# A helical minibinder against a DUF6973 domain

Our target was a DUF6973 domain-containing protein from Flavobacteriaceae: MQHLPFILPTYRATKSCMIVSTANFGRAHYKNGPANAFRHAYWNYAIAKACEKYSTNTKKIVSWTKDITDWHEFAFPNRELAKVMDCHNNLVGLVTYQEQSFSTSEEAINYFLELAENSVKIKHSNETKNLKYSLVHITASDER

We started from this 64-residue minibinder: MTRRERRRMLRRIGARYLRAMIRIFHTQRYGPGSTSSDHLSLEEILNDPEELEIELEKFVDALE

The predicted pose of the binder on its target:
């Protein structure tokens, strides 16, 4: 019952994340490249930040954010490597929320834009193992 | 309130939000108006009672 207040901020953060992602990347964030990596990481950060209006319990916020973004990844499937990419980038966003302090949302966005620019291309699921602080992608920005 | 009664209430509340969450998450994953042989369209999901029941159970698990 502790997560009911988080539904509305999650919905709003998801909408805002799509707006921010489209403003920076057009439609490229719907593919499996660095722009998609940005969207997933920023999305998790944005959900968690939005939930702070309704709770001061950081562990509860992180638990909710992980549960709801996991639900998204399992409810709307993609090929296996893309799902591994998405779950990894979700986790990077959550780690950033827990470990970094930004004065503004613009600072957070710029941080994730730089991570996306330096995103690591992977070909196999086991390549995410040592990339706790790096985003990953599977396709070049000009293919899907 | 028993655990069973609490879960029944969460299912009722969750069902109110489920379709809206499906719409925005589907759009986020696949883009607005997406159709493809690789996934169900938004309309196909929203009109499939068995799929909705599966997703409601997962959503309620997150609410608990």
């Amino acid at each position: 019952m502790q997560h009911l207040p988080f539904i509305l901020p999650t919905y709003r953060a998801t909408k805002s994340c799509m707006i921010v992602s489209t403003a920076n990347f057009g439609r490229a964030h719907y593919k499996n490249g660095p722009a998609n990596a940005f969207r997933h990481a920023y999305w998790n950060y944005a959900i968690a930040k939005a939930c702070e209006k309704y709770s001061t319990n950081t562990k509860k916020i992180v638990s909710w954010t992980k549960d709801i973004t996991d639900w998204h990844e399992f409810a709307f499937p993609n090929r296996e490597l893309a799902k591994v990419m998405d779950c990894h980038n979700n986790l990077v966003g959550l780690v950033t929320y827990q470990e970094q302090s930004f004065s503004t949302s613009e600072e957070a966005i710029n941080y994730f834009l730089e991570l996306a620019e330096n995103s690591v291309k992977i070909k196999h699921s086991n390549e995410t193992k040592n990339l706790k602080y790096s985003l990953v992608h599977i396709t070049a920005s000009d293919e899907r | 309130m028993t655990r069973r009664e609490r879960r029944r209430m969460l299912r009722r509340i969750g069902a109110r939000y489920l379709r809206a969450m499906i719409r925005i998450f589907h759009t986020q994953r696949y883009g607005p108006g997406s159709t493809s042989s690789d996934h169900l369209s938004l309309e196909e999901i929203l009109n499939d009672p068995e799929e909705l029941e599966i997703e409601l159970e997962k959503f309620v698990d997150a609410l608990e």

Let's first look at the site. Binder helix 1 ran from target Met1 and Leu4, past Tyr11 and Trp71, to Trp43 and Phe76. Helix 2 also touched target Phe76, while helix 3 lay against target Ile7, Trp64, Ile68 and Trp71.

All structures and effects here are a structural model's predictions, plausible but untested. Each variant was built on, and compared with, the best design so far, which we'll call the template.

## The end of helix 1 and the adjoining loop

Variant 1 was Tyr30→Gly. The binder's tyrosine rested on target Phe76 and hydrogen-bonded to the backbone of Phe76 and Pro77. Removing it was predicted to be very harmful, and no reliable complex emerged. Glycine has no side chain to make these contacts, and it also tends to loosen helices.

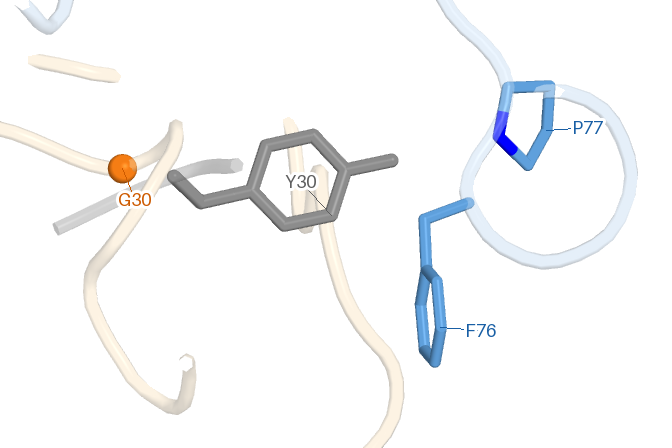
Tyr30→Gly overlaid on the template's pose, with the old side chain in gray, the new residue in orange and target Phe76 and Pro77 in blue. The close-ups each come from a single predicted structure, whose polar contacts are dashed; the text counts only contacts that most of the models share.

Variant 2, Tyr30→His, put a smaller polar ring against the same target residues. This too was predicted to be very harmful, leaving the binder's placement uncertain. Histidine probably could not match tyrosine's reach.

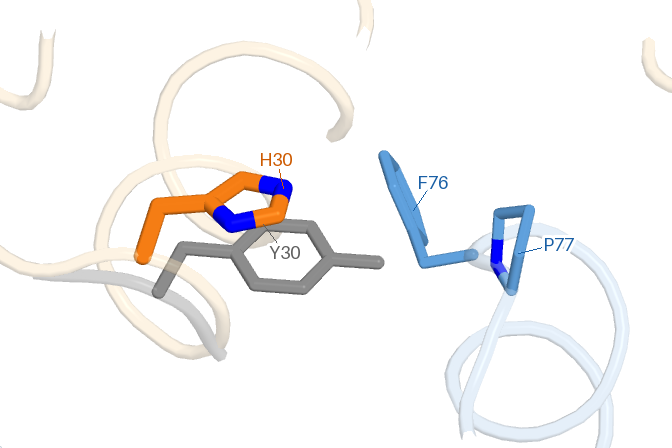
Tyr30→His near target Phe76 and Pro77.

Variant 3 moved into the loop with Gly31→Val, where the glycine only grazed the target's Arg27 and Tyr30. The prediction was severe harm, with no dependable pose. The turn may need a backbone shape that glycine adopts easily and branched valine resists.

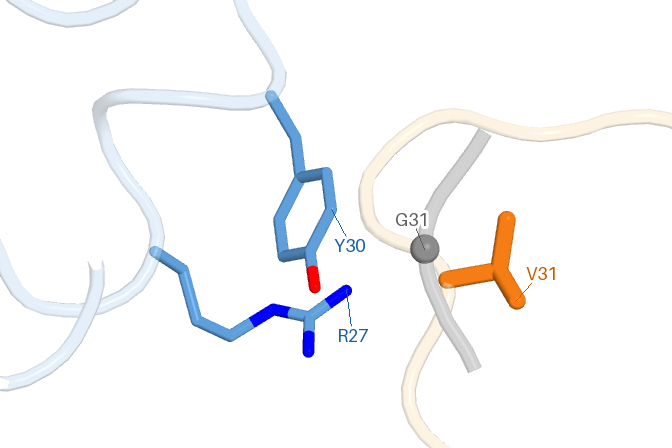
Gly31→Val overlaid on the template's pose, near target Arg27 and Tyr30.

Variant 4 combined Gln28→Phe + Tyr30→His. The glutamine lay against target Met18, Arg39 and Trp43, and the tyrosine against Phe76 and Pro77. The pair was predicted to be harmful. Binder Phe28 additionally reached target Thr14, His40 and His72, but His30 left Phe76 and merely brushed the target's own Tyr30. Since histidine alone had fared worse, the phenylalanine probably offset some of the damage.

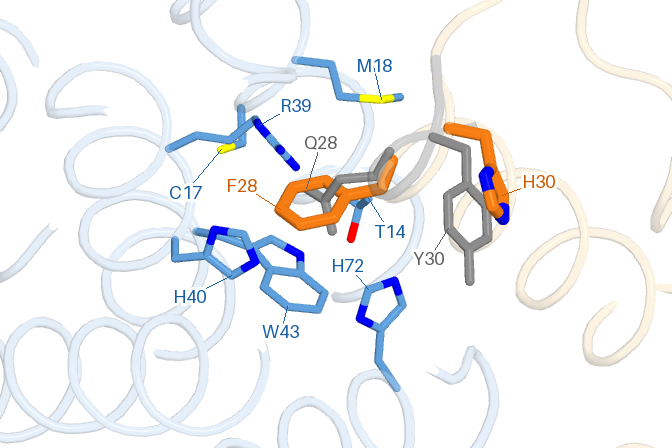
Gln28→Phe + Tyr30→His, with target Thr14, Met18, Arg39, His40, Trp43 and His72.

In variant 5, Leu18→His + Pro32→Ile, the leucine had touched target Trp71 and the proline target Tyr30. Together the mutations were predicted to be very harmful, and the model could not place the binder with confidence. Either added polarity beside the tryptophan or a less rigid loop could have been responsible.

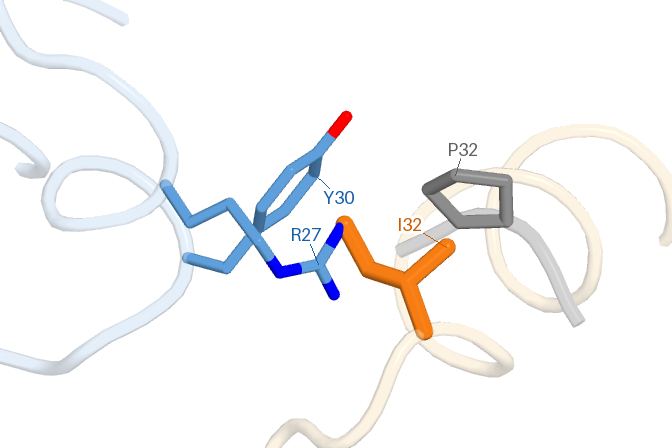
Pro32→Ile overlaid on the template's pose, near target Arg27 and Tyr30.

## Binder Arg29 and the acidic patch

Variant 6 was Arg29→Leu. This arginine lay along target His72 and Phe76 and formed salt bridges with Glu73 and Asp86. Leucine was predicted to be very harmful, yielding no trustworthy pose. Being short and uncharged, it presumably left those acids without a partner.

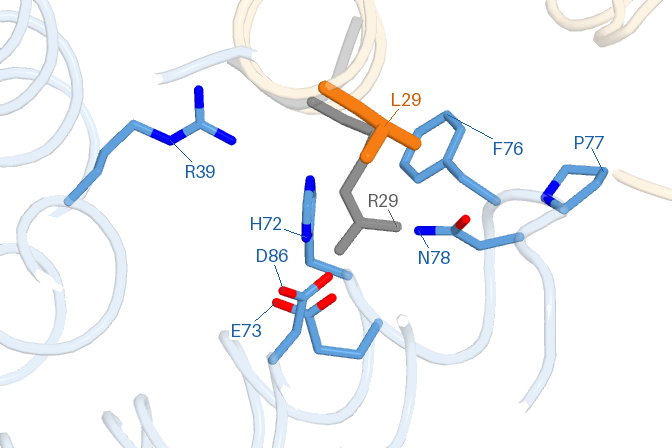
Arg29→Leu among target His72, Glu73, Phe76 and Asp86.

Variant 7, Leu10→Ile + Arg29→Tyr, replaced the same arginine along with a leucine touching target Met1 and Leu4. Again the predicted harm was large and the pose unresolved. Losing the positive charge would fit, although the isoleucine may have contributed.

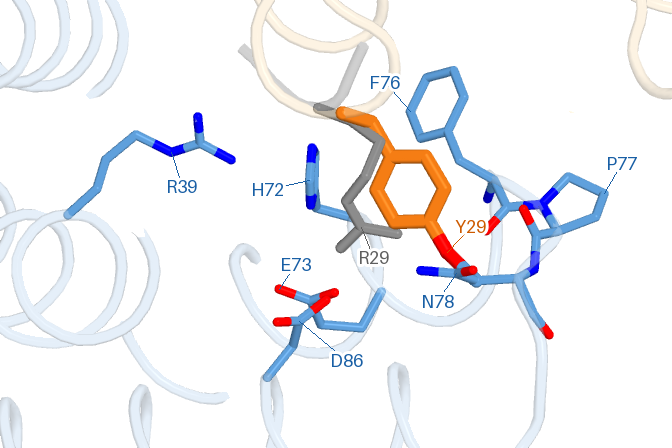
Arg29→Tyr among target His72, Glu73, Phe76 and Asp86.

Variant 8 paired Arg29→Leu + Lys58→Arg, the lysine having rested on target Trp71. This was predicted to be very harmful, with no settled placement. An arginine on helix 3 apparently could not compensate for the one removed beside the acids.

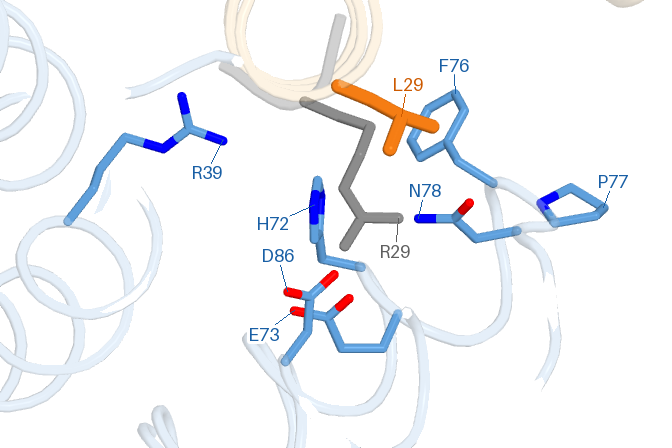
Arg29→Leu with target Arg39, His72, Glu73 and Asp86.

## Along helix 1

Variant 9, Arg6→Val, changed a residue touching target Met1. It was predicted to be harmful. Valine kept that contact, while farther along, binder Ile22 lost target Trp71. The contacts offer little explanation, though valine's weaker preference for helices might matter.

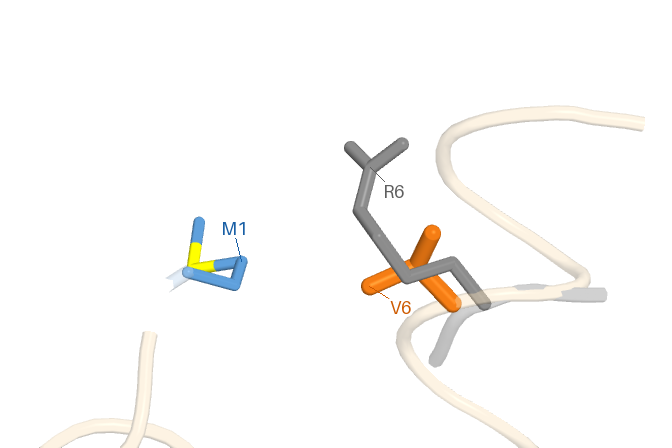
Arg6→Val beside target Met1.

Variant 10 was Ile22→Pro, at a position nestled against target Trp71 and Phe76. Proline was predicted to be very harmful, and no convincing complex formed. It lacks the amide hydrogen that a helix needs, so it probably distorted this stretch.

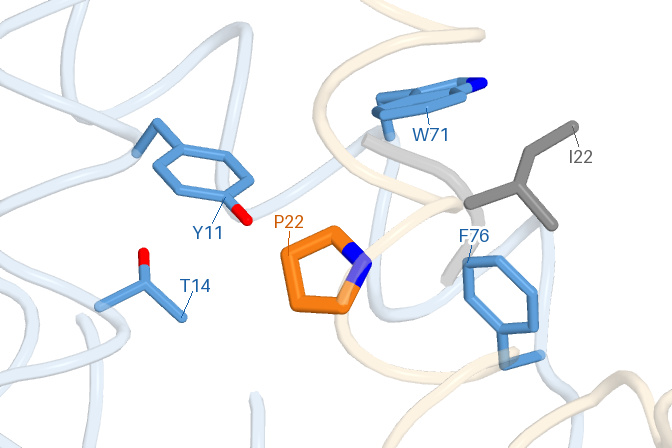
Ile22→Pro overlaid on the template's pose, near target Trp71 and Phe76.

Variant 11, Tyr30→Lys, revisited the binder's contact with target Phe76 and Pro77. The model predicted great harm and found no firm pose. Lysine can donate hydrogen bonds but has no ring, so the replacements together suggested that this spot wants both aromatic packing and reach.

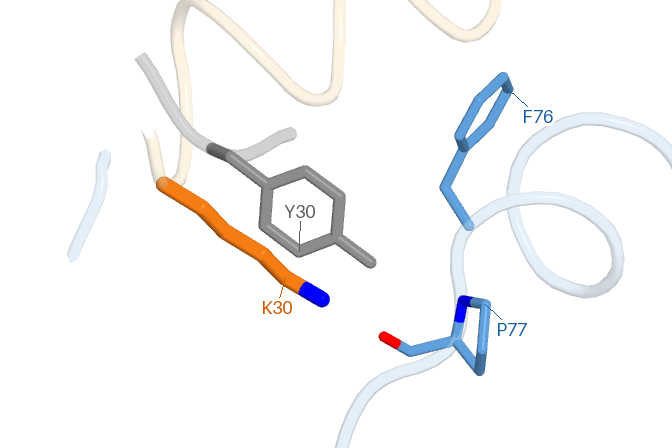
Tyr30→Lys overlaid on the template's pose, beside target Phe76 and Pro77.

Variant 12 was Phe25→Leu + His26→Leu. The phenylalanine sat among target Thr14, Trp43, Ile68, Trp71, His72 and Phe76, and the histidine touched Phe76. The combination was predicted to be very harmful, leaving the docking in doubt. Leucine may have underfilled that aromatic pocket, but neither mutation was tested alone.

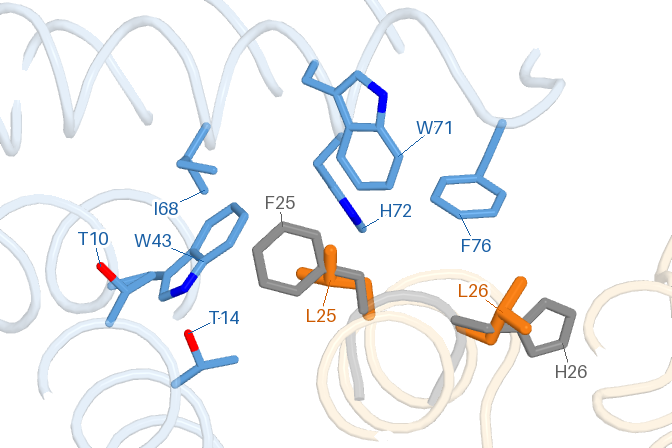
Phe25→Leu + His26→Leu, with target Trp43, Trp71, His72 and Phe76.

## Where helices 1 and 3 meet the target

Variant 13, Glu64→Gln, altered the binder's C-terminal residue, which only skimmed target Gln2 and His3. It was predicted to be very harmful. The glutamine grazed target Met1 instead, binder Met21 and Lys58 lost target Trp71, and binder Glu55 lost Ala75. Why removing a peripheral charge should cost so much was unclear.

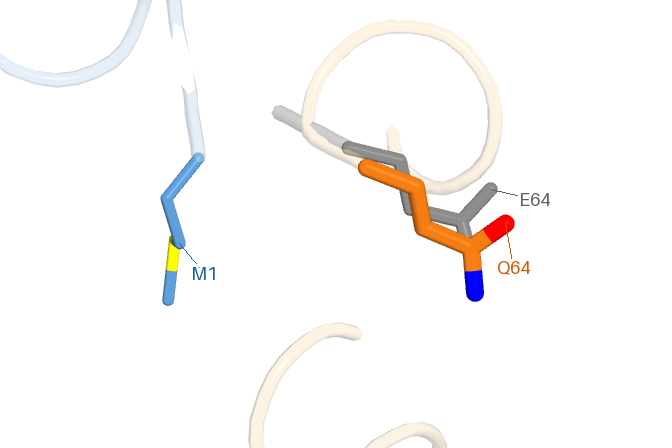
Glu64→Gln near target Met1, with the old binder overlaid on the new pose.

Variant 14 was Gln28→Phe + Ala62→Val. The glutamine touched target Met18, Arg39 and Trp43, while the alanine made a backbone hydrogen bond to target His3. The pair was predicted to be very helpful and became the template.

Binder Phe28 kept the glutamine's contacts, including a backbone hydrogen bond to target Arg39, and added Thr14, Cys17, His40 and His72. Binder Val62 kept its bond and gained target Trp64, Asp67 and Ile68. Both probably filled spare room with nonpolar surface, although we could not divide the credit.

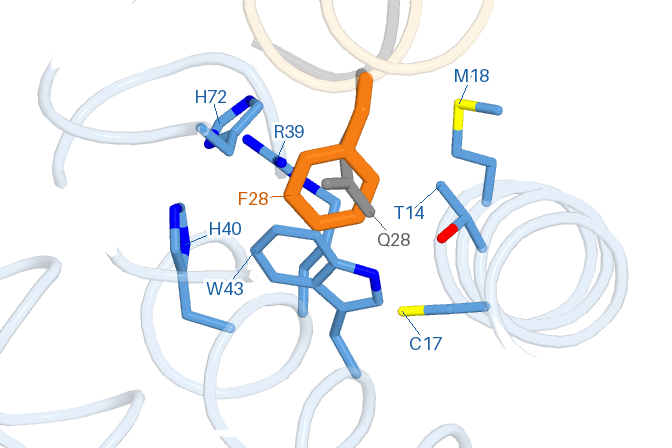
Gln28→Phe among target Thr14, Cys17, Met18, Arg39, His40, Trp43 and His72.

Variant 15, Met21→Tyr, changed a residue lying against target Tyr11 and Trp71. It was predicted to be harmless, with no clear gain, so the template kept methionine. Tyrosine added packing with target Ile7, Thr10 and Ile68 and a hydrogen bond to the Ile7 backbone. However, binder Phe59 lost Ile7, so the gains may have been cancelled out.

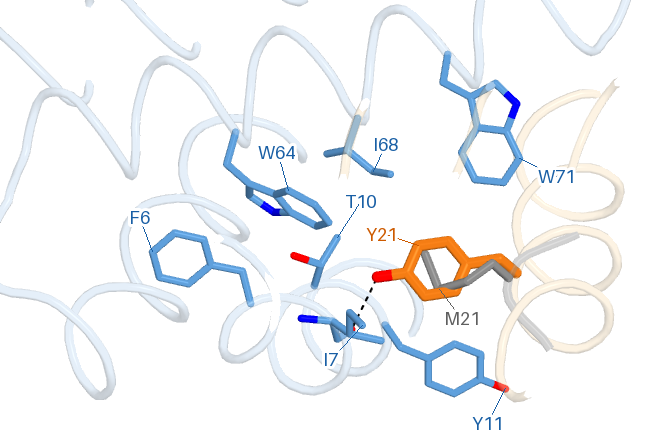
Met21→Tyr among target Ile7, Thr10, Tyr11, Ile68 and Trp71.

Variant 16 was Glu55→Leu. The glutamate hydrogen-bonded to target Trp71 and touched Ala75. Leucine was predicted to be helpful, and it joined the template. It kept Ala75, made a backbone hydrogen bond to Trp71 and reached target Phe74, as did binder Ile54. This greasy patch probably suited a hydrocarbon side chain better than a charged one.

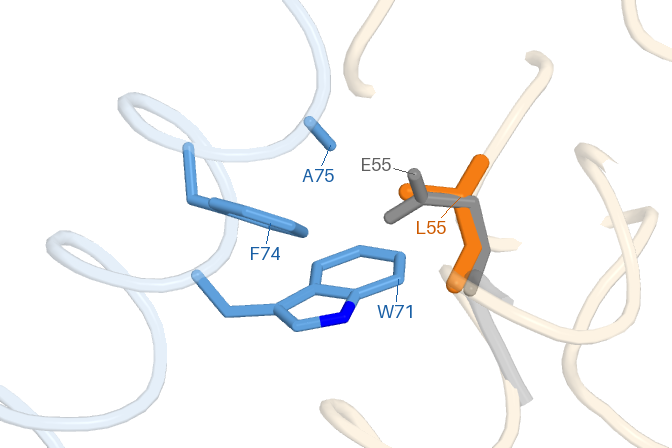
Glu55→Leu beside target Trp71, Phe74 and Ala75.

Variant 17 was Phe28→Leu + Val62→Lys. The phenylalanine occupied the pocket by target Trp43, and the valine touched target Trp64, Asp67 and Ile68. The combination was predicted to be harmful. Binder Leu28 lost target Cys17, His40 and His72, while Lys62 kept Asp67 but traded Trp64 and Ile68 for Trp71. Poorer packing at either position could explain the result.

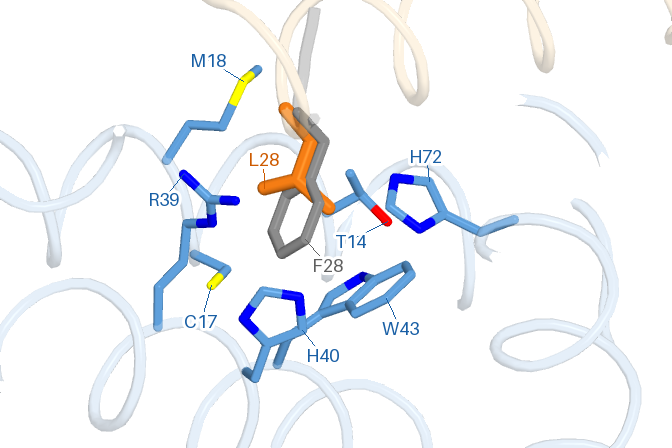
Phe28→Leu among target Cys17, Met18, His40, Trp43 and His72.

Variant 18, Ile24→Met, replaced a side chain touching target Tyr11, Thr14, Lys15 and Met18. The change was predicted to be very harmful. Methionine lost Lys15 and Met18, and binder Thr27 lost its backbone hydrogen bond to target Tyr30. Isoleucine's compact, branched shape seemed to fit better than a flexible chain.

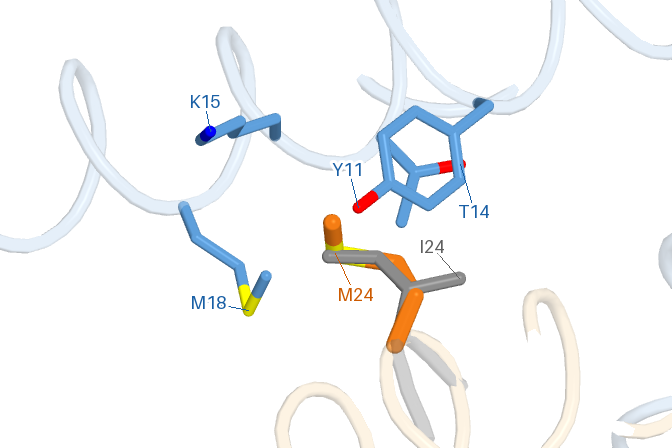
Ile24→Met beside target Tyr11, Thr14, Lys15 and Met18.

## What the target wants

The best design was variant 16, carrying Gln28→Phe + Glu55→Leu + Ala62→Val. It had a confidently modelled interface and was predicted to be far better than the start.

Its sequence was: MTRRERRRMLRRIGARYLRAMIRIFHTFRYGPGSTSSDHLSLEEILNDPEELEILLEKFVDVLE

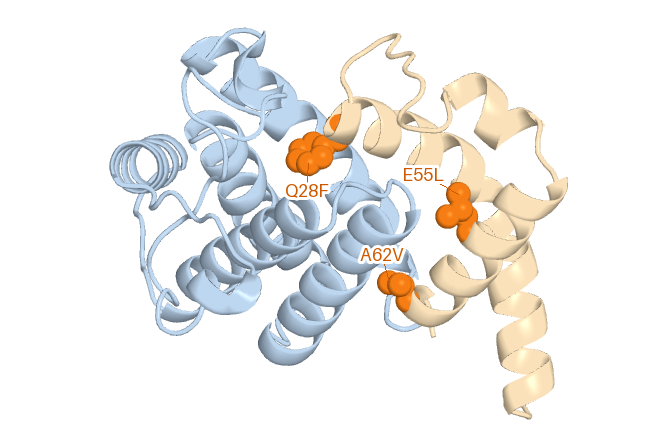
The final complex, with the target in pale blue, the binder in pale orange and the mutated side chains as orange spheres.

So what did the predictions favor? The end of binder helix 1 carried much of the interface, with branched Ile24 against target Lys15 and Met18, aromatic Phe25 and Phe28 around target Trp43 and His72, and Tyr30 reaching the target's Phe76–Pro77 loop. Binder position 29 favored arginine, although in the best design it hydrogen-bonded to target Asn78 rather than forming the original salt bridges.

On helix 3, the predictions favored nonpolar residues: Leu55 against target Phe74 and Ala75, and Val62 against Trp64 and Ile68. The evidence for Phe25, Phe28 and Val62 came only from paired mutations.

The predictions argued against shrinking the binder's aromatic anchors, putting proline within helix 1 or replacing Gly31 with valine. They also favored keeping binder Arg6 and Glu64, whose light contacts gave little warning of their sensitivity.